Q: The target is tripartite motif-containing protein 2-like, from the oyster Saccostrea cucullata, possibly just one domain. Its sequence is: MCENRNLDICGADCEAQAVVVVNQAGTPQFKYTGHPSTTKEEKFYPHGITTDSQSLILIADYYNKSVHIIDQDGQFLRFINKCDLENPWSLCVDTRDNLFVAENMSCKVKKIKYL

The starting design is a 73-residue minibinder: SLAKRNKLIIRISKKLSKAIKAGNFKKSVKLMKKFLKYADHKEKLGRFLMNKLFKMLVEKYAQEENPPYEIHV

Predicted structure:
Amino acid sequence: MCENRNLDICGADCEAQAVVVVNQAGTPQFKYTGHPSTTKEEKFYPHGITTDSQSLILIADYYNKSVHIIDQDGQFLRFINKCDLENPWSLCVDTRDNLFVAENMSCKVKKIKYL
Amino acid sequence: SLAKRNKLIIRISKKLSKAIKAGNFKKSVKLMKKFLKYADHKEKLGRFLMNKLFKMLVEKYAQEENPPYEIHV
Repeated sequence: MCENRNLDICGADCEAQAVVVVNQAGTPQFKYTGHPSTTKEEKFYPHGITTDSQSLILIADYYNKSVHIIDQDGQFLRFINKCDLENPWSLCVDTRDNLFVAENMSCKVKKIKYL
Repeated sequence: SLAKRNKLIIRISKKLSKAIKAGNFKKSVKLMKKFLKYADHKEKLGRFLMNKLFKMLVEKYAQEENPPYEIHV
């Protein structure tokens, strides 16, 4: 769970196969259930979630070996999947918008420039 | 069993937290790999501990000149 720059609260629920975003009052803003290109292959399994300085939301999709980037309104922008991610579990962004990803199966940490 | 696994990952997480705070990145990476081996990604406790510990590790890493992680650019 994390807070975005617009003060919305972003939560990943892998059991529900969804990311849910609520405002500070707890009112649902949107629900993101993955992208059609990946849900045809594997269920959306959002493990880690974080936001960056531009209010983008980054989501580790454990089974689809990718990170989803969506905007603060829930619109899909792109994947990060060219770095041979192996079951991304946890992620966070530093103050310079570098993405760090922990991979479960490989037991590696990767630092990614995604902008 | 779940109870045995939870006790194990809690014990590993305490050692990992101590190693991170001490700046012992070699030990931290070893303990992180051990945590990843035993934690079940489908279990809430494992997910919570992993996310907490990973954030701690990355924050401490940002203070170091020669980090022990594999880096992609």

Where does it sit?

A: Against target strands bearing H47, W89 to C92, F100 and C107 to K111, and loops bearing Y45, Y62 and Y63. Structures and effects on binding are all computed judgments from a model, not measurements.

Q: Round one changes the binder with K33Y, H41T and Y61I. What do those residues touch?

A: K33 meets target C107, while Y61 has no steady partner. H41 nestles among target Y45, H47, Y62 and W89, hydrogen-bonding to H47 and Y63. Predicted binding is reduced, with no reliable placement. Threonine may underfill that aromatic pocket, though any of the changes could be responsible.

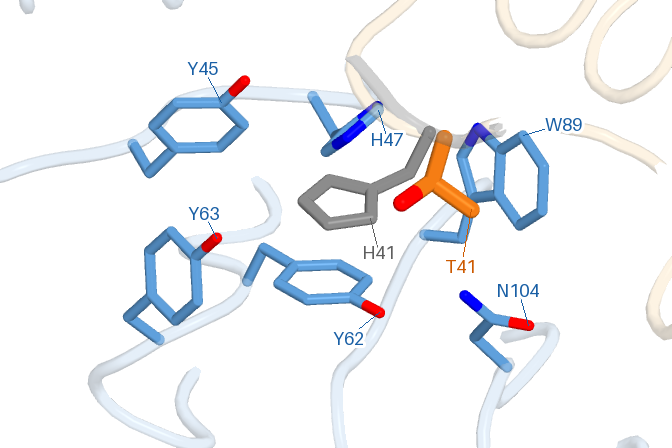
H41T, overlaid on the earlier pose, near target Y45, H47, Y62 and W89, with the old side chain gray, the new orange and target residues blue. Here and below, any dashes link polar atoms that lie close in one sampled model; a bond that most other predictions lack is treated as absent in the text.

Q: What about K33Y with K42A and Y61Q?

A: Binder K42 only grazes target Y45 and Y63. This ranks lower, again without a dependable pose. Both rounds alter positions 33 and 61, so neither can be singled out.

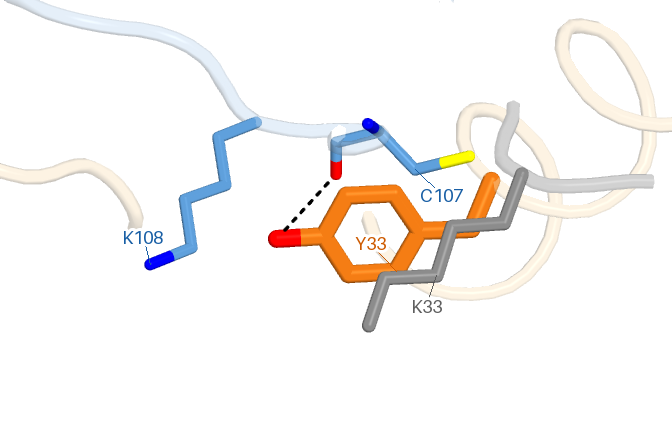
K33Y beside target C107 and K108.

Q: And H72E, in the binder's strand?

A: H72 touches target K110 and pairs backbones with K111. Predicted binding is essentially unchanged. Glutamate still meets K110 but forms no salt bridge, while the backbone pairing and binder H41's bond to target Y63 disappear. H72 stays.

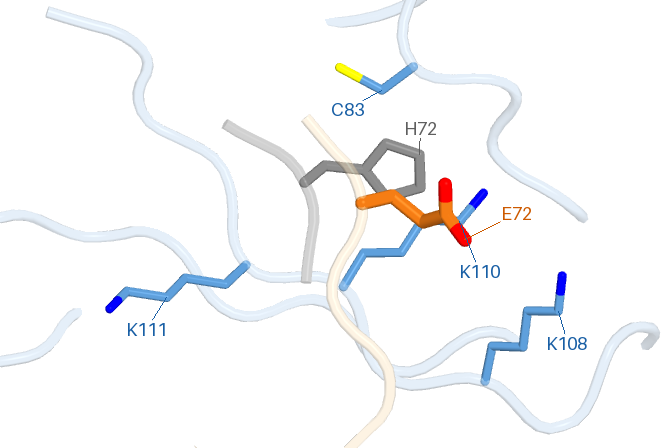
H72E near target K110 and K111.

Q: How do V58Y and E70W fare?

A: V58 rests against target C92 and F100, and E70 forms a salt bridge with target K108. The modelled interface deteriorates, leaving the pose uncertain. Crowding by tyrosine or loss of the charge pair could explain it.

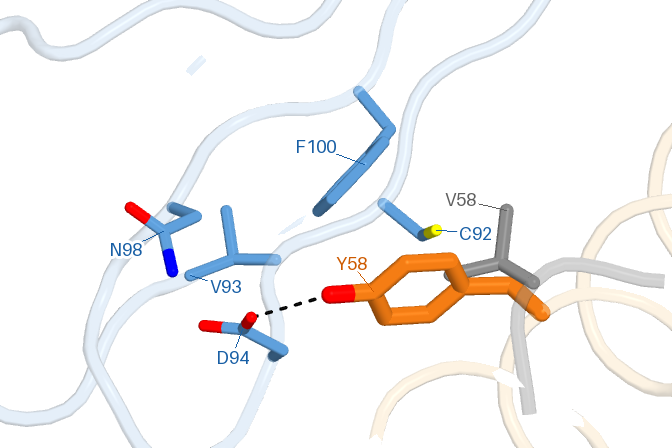
V58Y near target C92, D94 and F100.

Q: What does N51D do?

A: N51, on the binder's third helix, hydrogen-bonds to target S90. The variant ranks higher and becomes the baseline. Aspartate keeps that bond, perhaps as a stronger acceptor, although binder H41 loses its bond to target Y63.

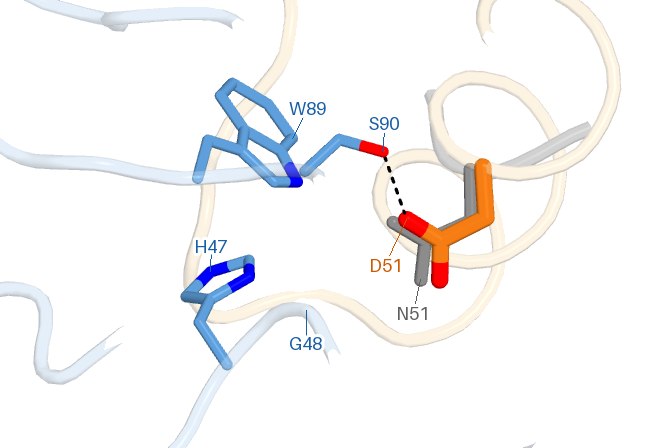
N51D near target W89 and S90.

Q: Suppose K33L and M50Y go in together?

A: K33 adjoins target C107, and M50 lies over target W89 and S90. Predicted affinity is much lower, and no convincing pose emerges. Tyrosine may be too bulky there, but K33L is also suspect.

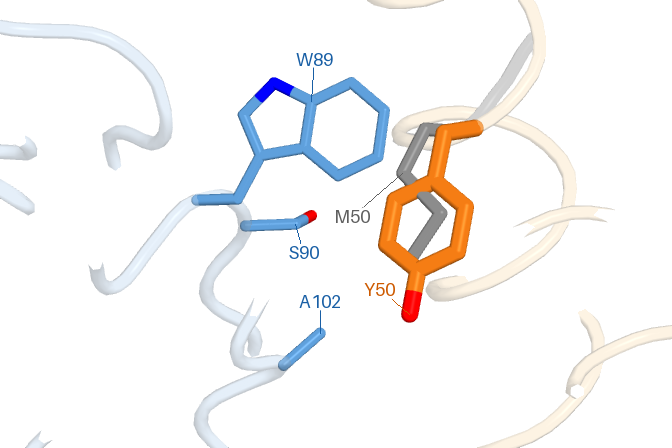
M50Y near target W89, S90 and A102.

Q: What about the binder loop changes P67F and Y69F?

A: P67 has no consistent partner, while Y69 touches target F100, V109 and K111. The modelled interface improves greatly, and both enter the baseline. F69 keeps those neighbors, F67 has no steady contact, and binder A62, E70 and I71 gain contacts with target F100, K110 and K111 respectively. Shedding a hydroxyl may suit this greasy patch, or the loop may settle differently.

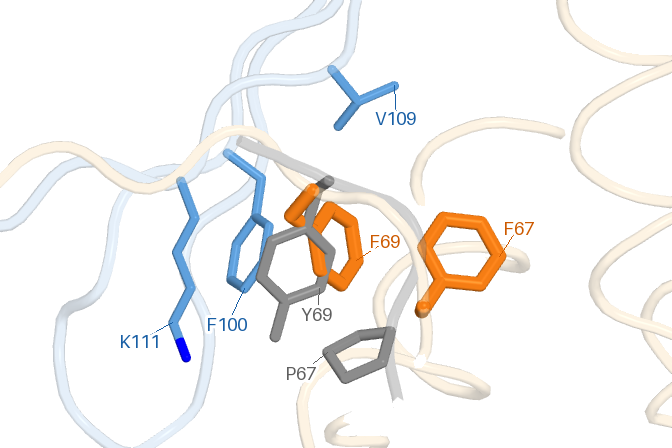
Y69F and P67F with target F100, V109 and K111.

Q: And R47N alone?

A: Binder R47 leans on target H47. The variant is expected to be a weaker binder. Asparagine hydrogen-bonds to target W89 instead, which apparently does not repay the arginine's loss in this setting.

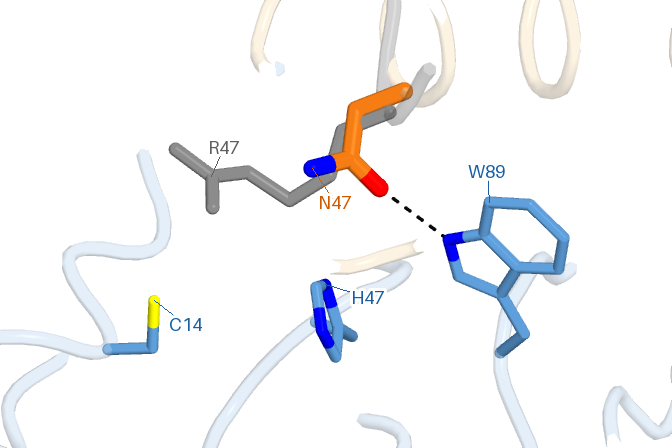
R47N near target C14, H47 and W89.

Q: What happens with D51Y and F69Y?

A: D51 bonds to target S90, and F69 covers target F100, V109 and K111. This ranks far lower. Y69 keeps the same neighbors, but Y51 merely brushes the target, and binder H41 and E70 lose contacts. The missing S90 bond is a plausible cause, though the restored hydroxyl may contribute.

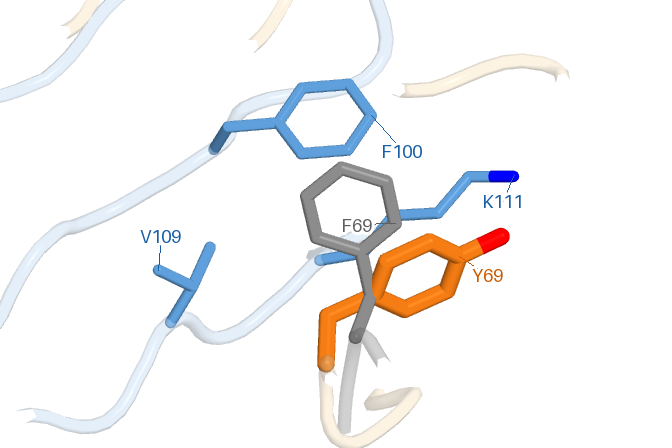
F69Y near target F100, V109 and K111.

Q: How about K33F by itself?

A: K33, on the second helix, touches target C107. Predicted binding is sharply reduced. Phenylalanine still touches C107, so the contacts don't explain the drop.

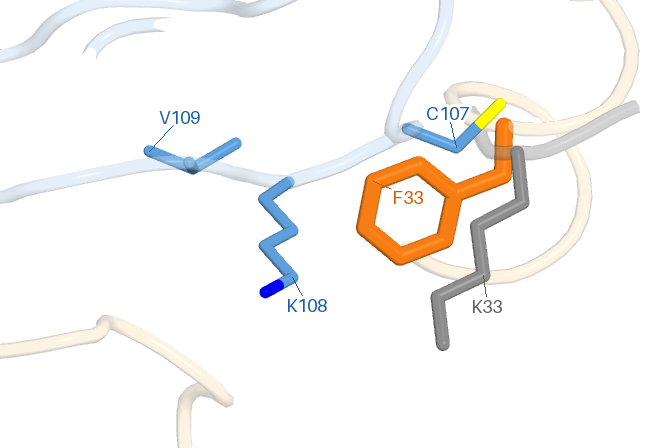
K33F near target C107, K108 and V109.

Q: What if R47N is combined with M50L and F54L?

A: Binder R47 meets target H47, M50 meets W89 and S90, and F54 spans S90 to C92, F100 to A102, and V109. Predicted affinity is higher, and all three join the baseline. N47 bonds to target W89, L50 adds A102, and L54 retains S90 to C92 and V109. Binder K55 and V58 now reach target C92 and D94 respectively. Since R47N alone ranks lower, the leucines probably help, perhaps by seating the helix more closely.

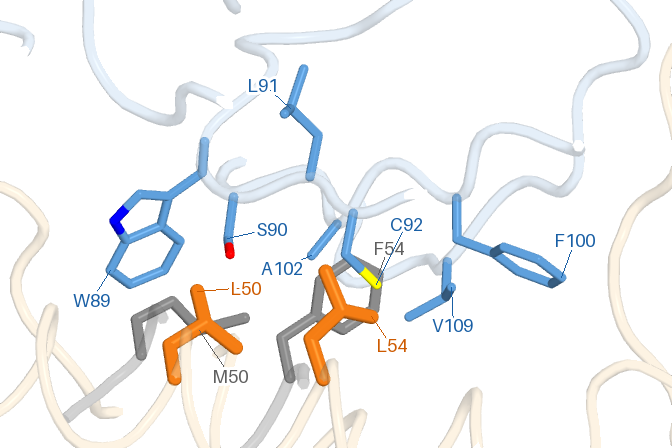
F54L and M50L near target W89, S90, C92, A102 and V109.

Q: What about L50Q, D51K and A62R?

A: L50 touches target W89, S90 and A102, and D51 bonds to S90. Binder A62 sits against target D94 and F100, with a backbone bond to K111. The modelled interface deteriorates badly. Q50 bonds to S90 but leaves A102, K51 has no steady partner, and R62 hardly reaches the target. Binder Q63 also loses its bonds to target D94 and R96. Long polar side chains may fit these spots poorly.

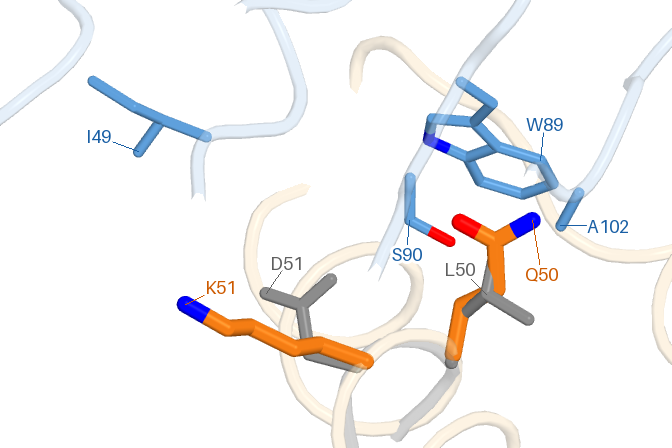
L50Q and D51K near target W89, S90 and A102.

Q: And L36R with L54I?

A: L36 contacts target W89, C107 and K108, while L54 contacts S90 to C92 and V109. A much weaker binder is expected. R36 keeps only C107, and I54 touches only A102. Positive charge near K108, or isoleucine's branching close to the backbone, may unseat the helices.

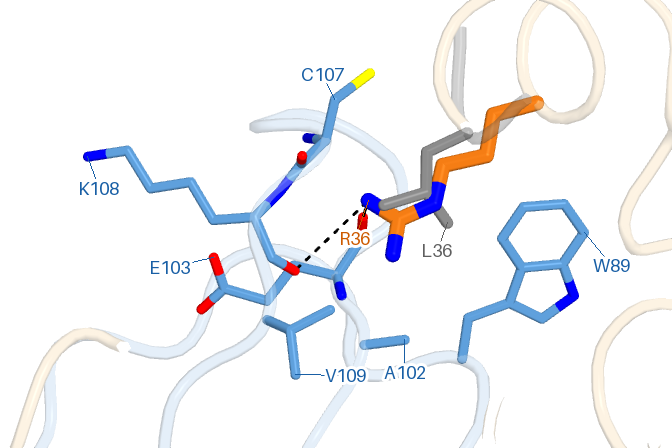
L36R near target W89, C107 and K108.

Q: What does L36R do alongside H41M and L57Y?

A: L36 lies by target W89, H41 fills the aromatic pocket with bonds to target H47 and Y62, and L57 meets target V109. The design ranks far lower and cannot be placed with confidence. Methionine lacks histidine's ring and side-chain hydrogen bonding, but the blame may be shared.

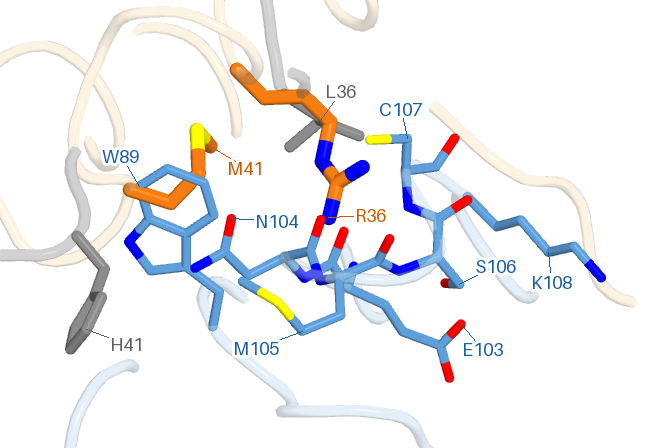
L36R and H41M, overlaid on the earlier pose, near target W89, N104, C107 and K108.

Q: How does K42Y fare?

A: Binder K42 just skims target Y45. Predicted affinity is far lower, with no trustworthy pose. So faint a contact does not explain this, though tyrosine might disturb the loop carrying H41.

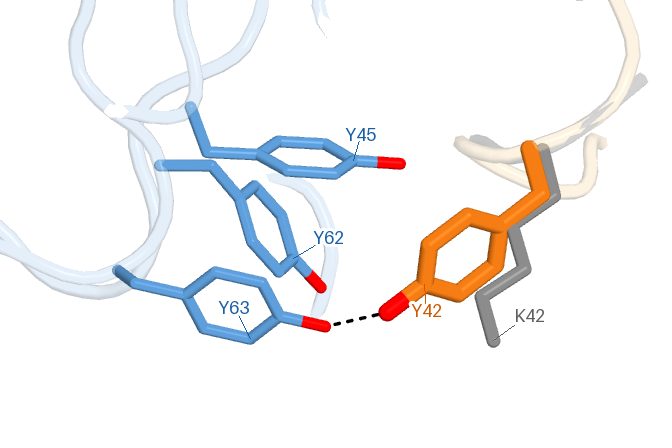
K42Y near target Y45, Y62 and Y63.

Q: And A62I?

A: Binder A62 tucks against target D94 and F100, its backbone bonded to K111. Predicted binding is greatly reduced. Isoleucine keeps only D94, and binder Q63 loses its bonds to target D94 and R96. The same loss accompanies A62R, suggesting there is little room here.

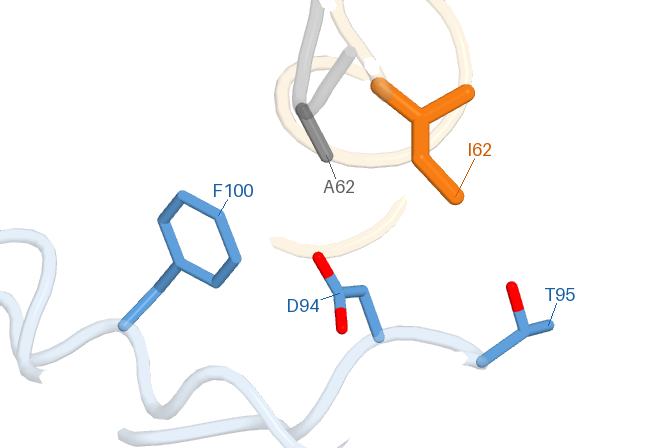
A62I near target D94, T95 and F100.

Q: Which design ranks best overall?

A: The baseline from round eleven, carrying R47N, M50L, N51D, F54L, P67F and Y69F. It ranks far above the start, with a confidently predicted interface: SLAKRNKLIIRISKKLSKAIKAGNFKKSVKLMKKFLKYADHKEKLGNFLLDKLLKMLVEKYAQEENFPFEIHV

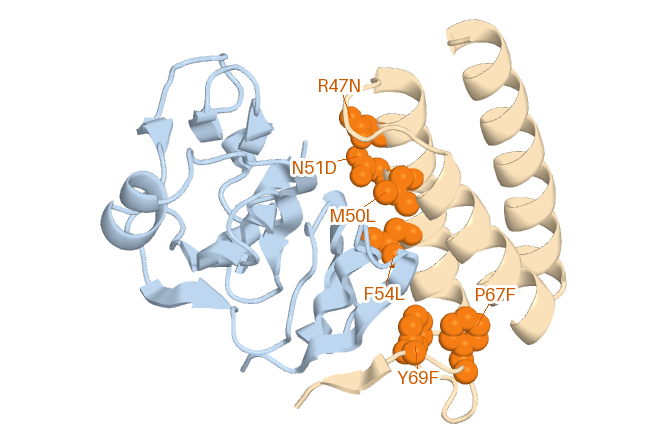
The final complex, with the target pale blue, the binder pale orange and side chains that differ from the start as orange spheres.

Q: What does this target want from a binder?

A: The predictions favor compact nonpolar side chains along its strands: binder L36, L50, L54, L57 and V58 over target W89, C92, F100 and V109, with F69 also covering F100 and V109. Around these, they favor histidine at binder 41 in the aromatic pocket, aspartate at 51 for target S90, and a small residue at 62, leaving binder Q63 to reach target D94 and R96. Binder E70 to H72 pair with the target strand around K111, with E70's acid meeting K108.

They disfavor aromatics replacing binder lysines 33 and 42, bulk at 62, and R47N without the accompanying leucines. Arginine at 36, isoleucine at 54, and tyrosine at 50, 51, 57 or 58 also look unfavorable, though each appears only alongside other changes.